The starting design was an antibody Fv directed at an ArsR family transcriptional regulator from Aeromonadales.

Target sequence: MNTLNIEEYTKIFSALGHPIRLNIACGLYRNGKCNVNTMSERLNISQALVSQHVKILKEAGIIEGKREGNIIWYSISSEKTKKLLSCVDLNLCNCK

Starting design: VH: EVQLVESGAEVKKPGSSVKVSCKASGDSFSESAFSWVRQAPGQGLEWMGGIDLILDTTNYAQKFQGRVTITADESTSTAYMELSSLRSEDTAVYYCARKVLLWGSPSPSAPKNHVWGQGTTVTVSS VL: QSALTQPASVSGSLGQSVTISCTGSSSNDLSDYGVSWYQQHPGKAPNLMIYDTKRPSGVSNRFSGSKSGNTASLTISGLQAEDEADYYCSSGAIFGKRVFGGGTKLTVL

Backbone model:
């Protein structure tokens, strides 16, 4: 029996419902881990704004951070989110 | 040494389309972001749109939404911009610009390899 | 109508410093986006001078960029004749878009 956890998916959709956060999540999904300074340069937005949106994604359980030296590396930690992101592009149903 | 070579000048009639190519030399094509920027005679720079090959995103300026299509072909290391329904005010020099940004870099970096093509003159006349 | 506002022209004497401003809009607050500066000589493609207050390799240290709130500034010290050109600011925007300012013509007196 497949049941939908409305609360959990609502939190995921709410967290991804921002252009910056969707770009960060898609980038992490397609290309692997990244840090705030590189996200800031790639997305052409301030480090402060990246950090704000990374915090929202982390609090939603979408990403996790791992410190390696002076750098925190973020990666997608939510399997439900990975499934959703695999269907975002024009190649619908490329779910893994 | 990254270089961008744009296709040659074009003379077009109103209502037609133009497709400008931008061939990149060197490596790292798949790690590139390309922008298309035009400049009408005596006017400023106008961003038309871009494609980010790492993020697999394409974005267009609202003014050109519906008329512009930006694509890339990794096998030929070429980015393309096609502008349809041409008007006389589309007469301009069309630039491609490329930057290479590595997603998984362990540290942030100063801007890398921001290069511009020499421009493609498109003249739209009746 | 440019999303970023620049003065149409500025001038300065040889050896002087000038500052070119770039102001965002309410919908394009520069405190949230990286700002770049480009120099364009007549008949040439633009050349990147400043990337989010950083100077690329090969650009003279006479060029510096700063940003405070919704205003970015390009400062050129020790003006030289070859600095006479058009200067454009550019920033990121929502949805991964980009915008340019209207450009500033620098005249060296």
């Amino acid at each position: 029996m497949n049941t939908l956890n409305i609360e959990e998916y609502t939190k995921i959709f709410s967290a991804l419902g921002h252009p910056i956060r969707l770009n960060i999540a898609c980038g992490l999904y397609r290309n692997g881990k990244c840090n705030v300074n590189t996200m800031s340069e790639r997305l052409n937005i301030s480090q402060a704004l990246v950090s704000q949106h990374v915090k929202i994604l982390k609090e939603a359980g979408i990403i996790e951070g791992k410190r390696e030296g002076n750098i925190i590396w973020y990666s997608i930690s939510s399997e439900k989110t990975k499934k959703l992101l695999s269907c975002v592009d024009l190649n619908l149903c490329n779910c893994k | 040494e990254v270089q961008l070579v744009e296709s040659g000048a074009e003379v077009k009639k109103p209502g037609s389309s133009v497709k400008v190519s931008c061939k990149a030399s060197g490596d790292s094509f798949s790690e590139s972001a390309f922008s298309w920027v035009r400049q009408a005679p005596g006017q400023g720079l106008e961003w038309m749109g871009g494609i980010d090959l790492i993020l697999d995103t394409t974005n267009y300026a609202q003014k050109f939404q519906g008329r512009v299509t930006i694509t890339a072909d990794e096998s030929t290391s070429t980015a393309y911009m096609e502008l349809s329904s041409l008007r006389s005010e589309d007469t301009a020099v069309y630039y491609c610009a490329r930057k290479v940004l590595l997603w998984g870099s362990p540290s942030p970096s100063a801007p890398k390899n921001h290069v511009w093509g020499q421009g493609t003159t498109v003249t739209v006349s009746s | 109508q440019s999303a970023l506002t620049q003065p149409a022209s500025v001038s300065g004497s040889l050896g002087q410093s000038v500052t070119i401003s770039c102001t965002g809009s309410s919908s394009n607050d520069l405190s949230d986006y990286g700002v770049s500066w480009y120099q364009q000589h007549p008949g040439k493609a633009p050349n990147l001078m400043i990337y989010d207050t950083k100077r690329p390799s090969g650009v003279s240290n006479r060029f510096s960029g700063s940003k405070s709130g919704n205003t970015a500034s390009l400062t050129i010290s020790g003006l030289q004749a070859e600095d006479e050109a058009d200067y454009y600011c550019s920033s990121g925007a929502i949805f991964g878009k980009r915008v340019f300012g209207g450009g500033t013509k620098l005249t060296v007196l």

Numbering runs sequentially along each chain, without an antibody scheme. Binder residues are labelled heavy or light, and all others belong to the target.

Heavy CDR3 lay across the target from Gly27 to Arg42, while heavy CDR2 met Asn31 and Arg42. Light CDR1 ran along the Asn44 to Ser46 loop, light CDR3 covered Pro19, and light Tyr51 and Lys54 engaged Glu41. All structures and all effects on binding were computed rather than measured.

## Round 1: heavy Trp103→Gln

Heavy Trp103, in CDR3, nestled against Gly27, Leu28, Asn31, Cys34 and Arg42 and hydrogen-bonded to the Gly32 backbone. Introducing glutamine lowered the predicted affinity. The variant could not be placed reliably. Glutamine can donate a hydrogen bond, but probably could not replace the broad indole surface.

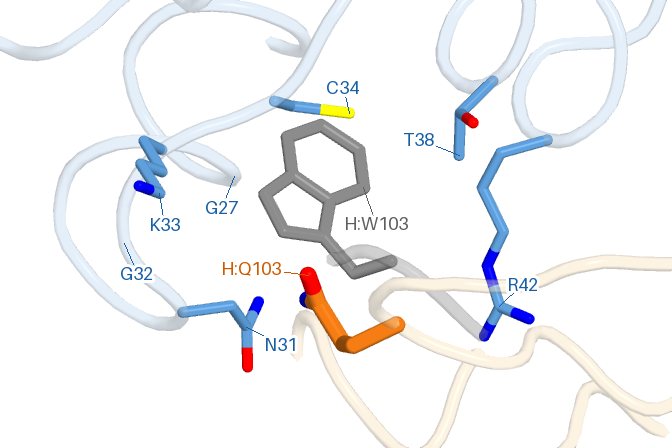
Heavy Trp103→Gln overlaid on the reference pose near Gly27, Asn31 and Arg42, with the old side chain gray, the new one orange and target residues blue. Each close-up shows one of several predicted models, with close polar atoms joined by dashes; only those that persist from model to model count as bonds in the text.

## Round 2: heavy Trp103→Phe

The same tryptophan, with its packing and its bond to Gly32, became phenylalanine. What followed was a drop in predicted binding. No dependable pose emerged. Phenylalanine is smaller and lacks the ring NH, so aromatic character alone seemed insufficient.

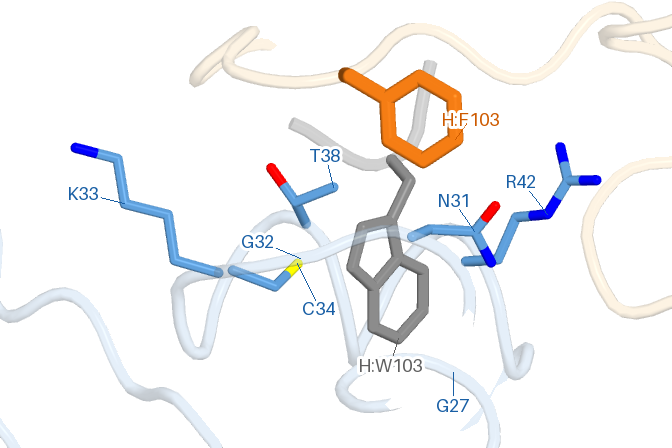
Heavy Trp103→Phe on the reference pose, beside Gly32, Cys34 and Arg42.

## Round 3: light Arg98→Lys

Light Arg98, in CDR3, only grazed Asn44. With lysine there, the computed verdict on binding was roughly steady, and the starting design remained the reference. Lysine made no lasting target contact, suggesting there had been little to lose.

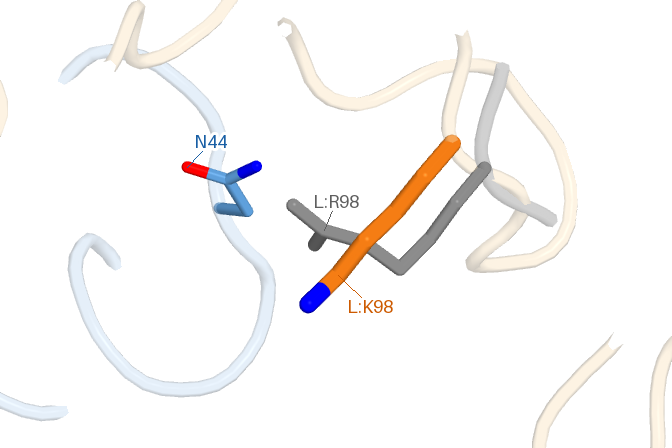
Light Arg98→Lys, shown with Asn44.

## Round 4: heavy Trp103→Val

Valine replaced the heavy-chain indole that spanned Gly27, Cys34 and Arg42. With it introduced, the modelled complex was weaker. Its geometry was uncertain, but a short, branched side chain presumably could neither cover that surface nor bond to Gly32.

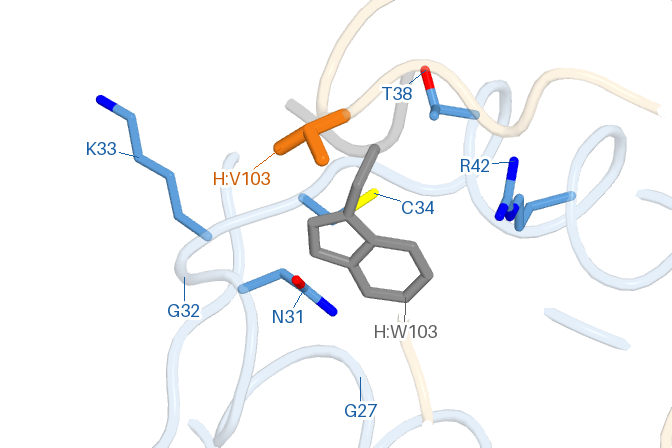
Heavy Trp103→Val on the reference pose, with Gly27, Cys34 and Arg42.

## Round 5: heavy Asp52→Trp and Ile54→Ser

In CDR2, heavy Asp52 formed a salt bridge with Arg42, while heavy Ile54 leaned on that arginine and made a backbone hydrogen bond to Asn31. Together, the mutations decreased predicted affinity. There was no trustworthy pose. Losing the charge partner or the nonpolar cover for Arg42 could explain the result, but neither mutation was tested alone.

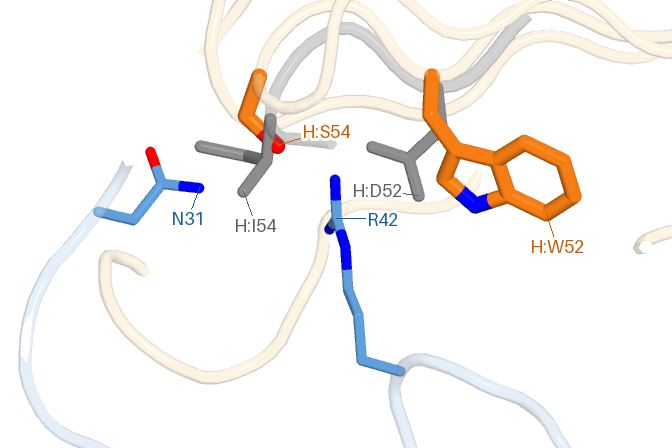
Heavy Asp52→Trp and Ile54→Ser on the reference pose, with Asn31 and Arg42.

## Round 6: heavy Pro106→Ile and light Asp32→Met

Heavy Pro106 rested on Trp73, and light Asp32 touched Leu49 and paired backbones with Ser46. The two substitutions gave a poorer computed affinity. The new contacts were unresolved. Removing proline may have loosened heavy CDR3, although the light mutation could equally have been responsible.

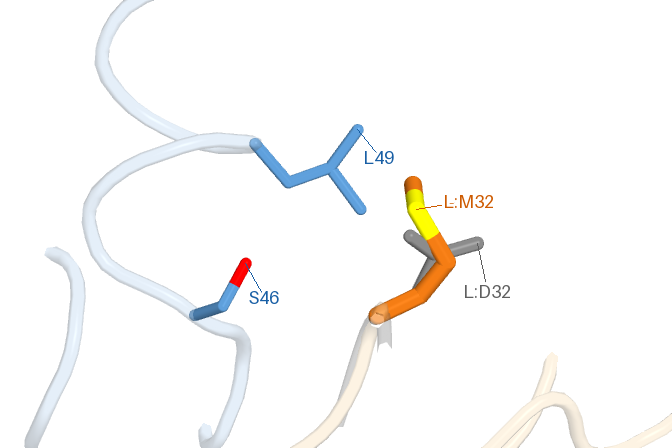
Light Asp32→Met on the reference pose, near Ser46 and Leu49.

## Round 7: heavy Leu101→Ile

Heavy Leu101, in CDR3, lay against Glu41 and Arg42, with a backbone hydrogen bond to the latter. It was changed to isoleucine, and predicted binding improved, making this the new reference. The contacts stayed the same, so they do not explain the gain. Branching nearer the backbone may have steadied the loop.

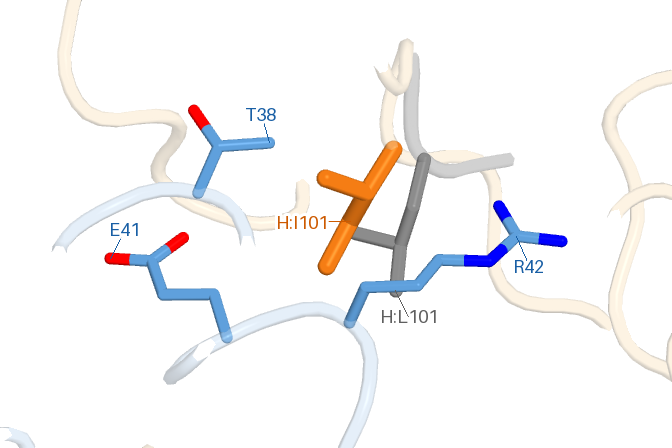
Heavy Leu101→Ile beside Thr38, Glu41 and Arg42.

## Round 8: heavy Trp103→Tyr and Ala110→Arg

Heavy Trp103 still occupied its patch around Gly32, whereas heavy Ala110 had no regular target contact. The computed verdict on binding for the pair was far worse. No reliable pose was found. Tyrosine probably reproduced neither the indole's shape nor its bonding geometry, but the added arginine may also have contributed.

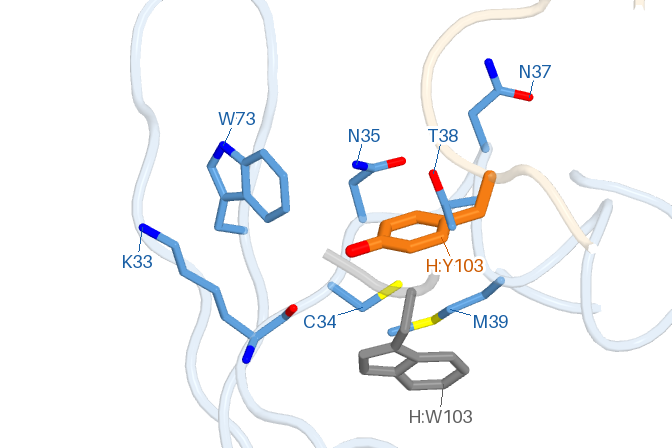
Heavy Trp103→Tyr on the reference pose, with Cys34, Thr38 and Trp73.

## Round 9: heavy Leu55→Trp

Heavy Leu55, in CDR2, brushed Asn23, Gly27, Arg30 and Leu43. When tryptophan was introduced, the complex was predicted to be much weaker. The variant had no well-defined placement. Faint contact with several helix residues may have marked a confined space, too small for an indole.

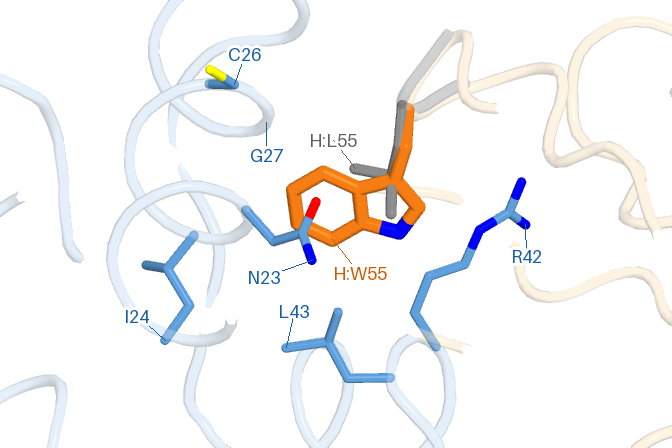
Heavy Leu55→Trp, shown with Asn23, Gly27 and Leu43.

## Round 10: heavy Ser109→Thr

Heavy Ser109, in CDR3, made only glancing contact with Glu41. The change to threonine left predicted affinity essentially unaltered and was not kept. Threonine skimmed Glu41 too, its extra methyl apparently mattering little. Heavy Pro106 gained a backbone hydrogen bond to Asn35 without evident benefit.

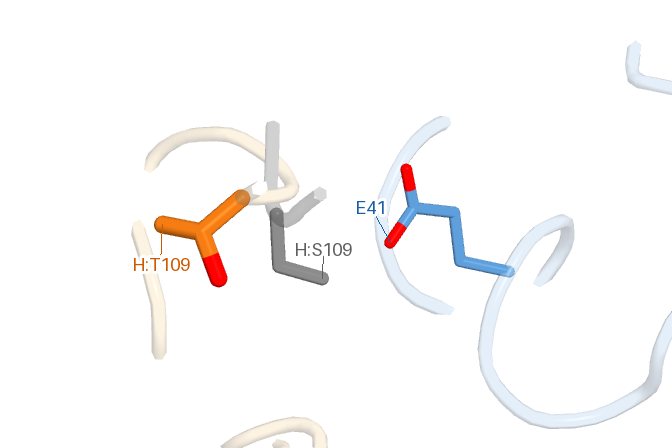
Heavy Ser109→Thr next to Glu41.

## Round 11: light Arg98→Ile

Light Arg98 lay just within reach of Asn44. Isoleucine in its place gave about the same computed affinity, so the reference stood. It also only grazed Asn44, while hydrogen bonds appeared from heavy Lys99 to Asn44 and from the light Ser31 backbone to Ser46. With both lysine and isoleucine tolerated, charge here seemed unimportant.

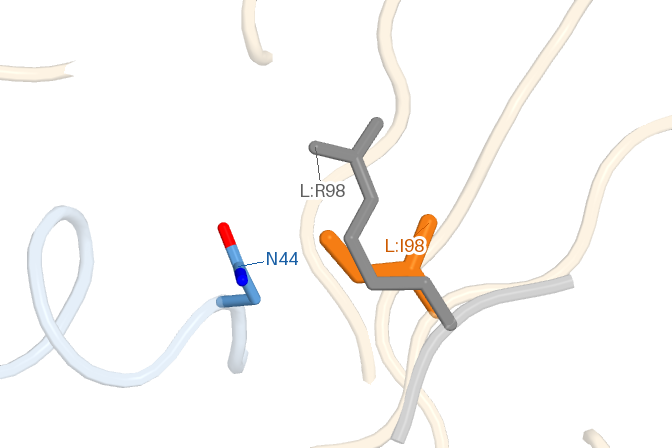
Light Arg98→Ile next to Asn44.

## Round 12: light Tyr33→Trp

Light Tyr33, which sat against Ile45 from CDR1, was changed to tryptophan. Stronger predicted binding followed, and this became the reference. Tryptophan kept the Ile45 contact, heavy Lys99 gained a hydrogen bond to the Arg42 backbone, and the light Ser31 backbone bonded to Ser46. The larger ring plausibly covered the hydrophobic isoleucine better.

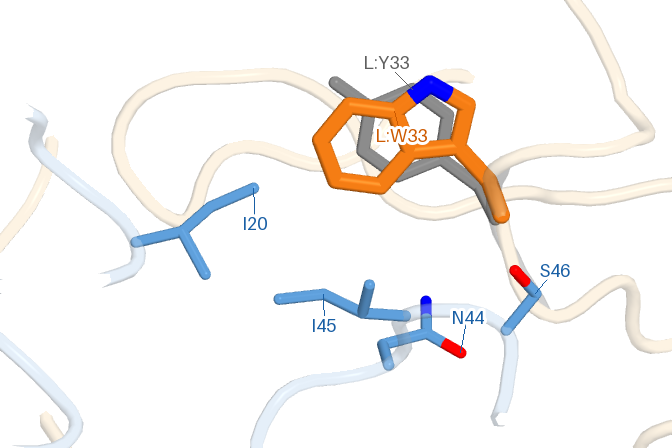
Light Tyr33→Trp among Ile20, Asn44, Ile45 and Ser46.

## Round 13: heavy Trp103→Leu and Pro106→Thr

These mutations replaced the heavy CDR3 indole bonded to Gly32 and the proline resting on Trp73. The verdict on predicted binding was a large loss. No pose was secure enough to interpret. Reduced packing and a more flexible loop were both plausible causes, and their shares could not be separated.

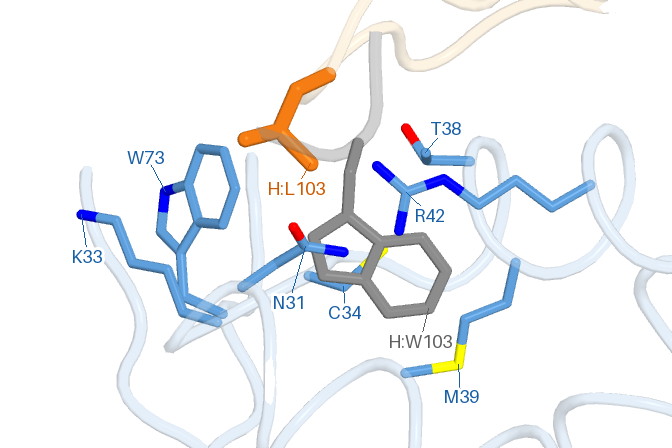
Heavy Trp103→Leu, shown with Asn31, Cys34, Arg42 and Trp73.

## Round 14: heavy Asp56→Trp and light Gly34→Ile

In the reference, heavy Asp56 in CDR2 lay against Arg30 and formed a salt bridge with it, while light Gly34 in CDR1 paired backbones with Asn44. When both mutations were introduced, the modelled complex was tighter, and both were carried forward.

Heavy Trp56 lost the salt bridge but still lay on Arg30, and its backbone bonded to that of Asn94. Light Ile34 kept its backbone bond and added packing against Glu41 and Asn44. Aromatic rings suit arginine, and isoleucine offers surface that glycine lacks, so either or both could have helped.

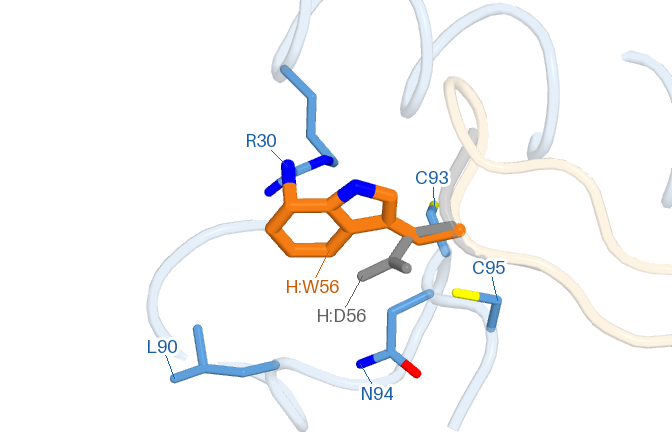
Heavy Asp56→Trp with Arg30, Cys93 and Asn94.

## Round 15: light Trp33→Thr

Light Trp33 covered Ile45. Changing it to threonine decreased the expected affinity, so tryptophan stayed. Threonine only skirted Asn44, Ile45 and Ser46. Light Ser31 also lost its bond to Ser46, and light Ile94 its contact with Pro19, suggesting that a large ring supported neighbouring contacts as well as its own.

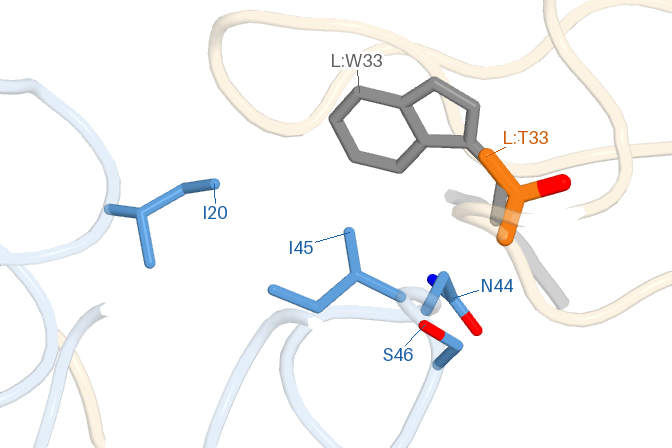
Light Trp33→Thr with Ile20, Asn44, Ile45 and Ser46.

## Round 16: heavy Lys99→Tyr and Trp103→Thr

Heavy Lys99, in CDR3, hydrogen-bonded to Asn44 and the Glu41 backbone, and heavy Trp103 held its usual patch. Introduced together, the mutations gave a much lower predicted affinity. Neither new residue kept steady contact, and the binder shifted. Heavy Leu55 met Cys26, but backbone bonds were lost from heavy Glu31 and Ser32 to Arg42 and from heavy Ile54 to Asn31. The original pair probably helped position the other heavy loops.

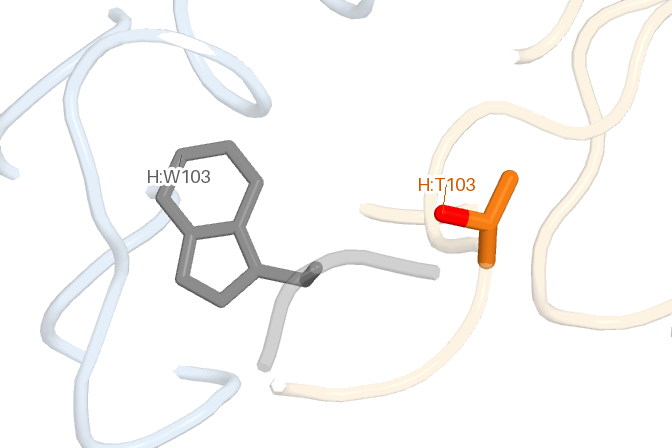
Heavy Trp103→Thr, with the reference binder overlaid on the variant's pose.

## The best design and what the target wants

The best design came from round 14 and carried heavy Leu101→Ile and Asp56→Trp with light Tyr33→Trp and Gly34→Ile. It was predicted to bind far better than the start, with moderate confidence in the modelled interface.

Final design: VH: EVQLVESGAEVKKPGSSVKVSCKASGDSFSESAFSWVRQAPGQGLEWMGGIDLILWTTNYAQKFQGRVTITADESTSTAYMELSSLRSEDTAVYYCARKVILWGSPSPSAPKNHVWGQGTTVTVSS VL: QSALTQPASVSGSLGQSVTISCTGSSSNDLSDWIVSWYQQHPGKAPNLMIYDTKRPSGVSNRFSGSKSGNTASLTISGLQAEDEADYYCSSGAIFGKRVFGGGTKLTVL

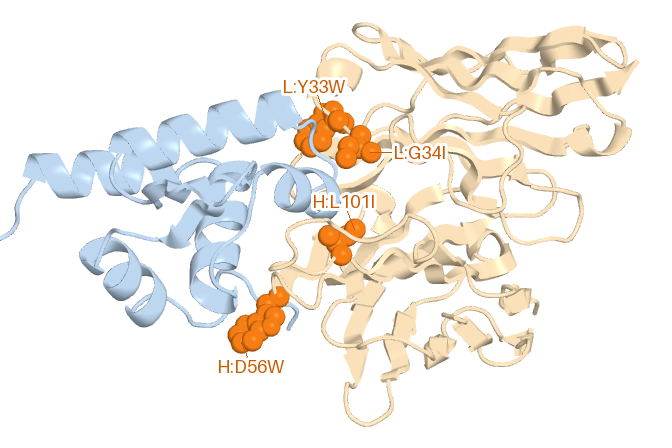
The whole final complex, with the target pale blue, the binder pale orange and side chains that differ from the start as orange spheres.

The predictions favor tryptophan at heavy 103, where it covers the surface around Gly27 and Cys34 and bonds to Gly32. Around Glu41 and Arg42, they favor isoleucine at heavy 101 and keeping acidic heavy Asp52, nonpolar heavy Ile54 and the hydrogen-bond donor heavy Lys99. Those three, like heavy Pro106 and light Asp32, were changed only in pairs, so their individual importance is less certain.

They also favor a large aromatic at light 33 over Ile45, and the combination of heavy Trp56 and light Ile34, with light CDR1 keeping its backbone bonds to Asn44 and Ser46. Light 98 and heavy 109 tolerated the substitutions tried. The changes to avoid, by these predictions, are replacing heavy Trp103, even with another aromatic, putting a bulky ring at heavy 55, and cutting light 33 down to a small side chain.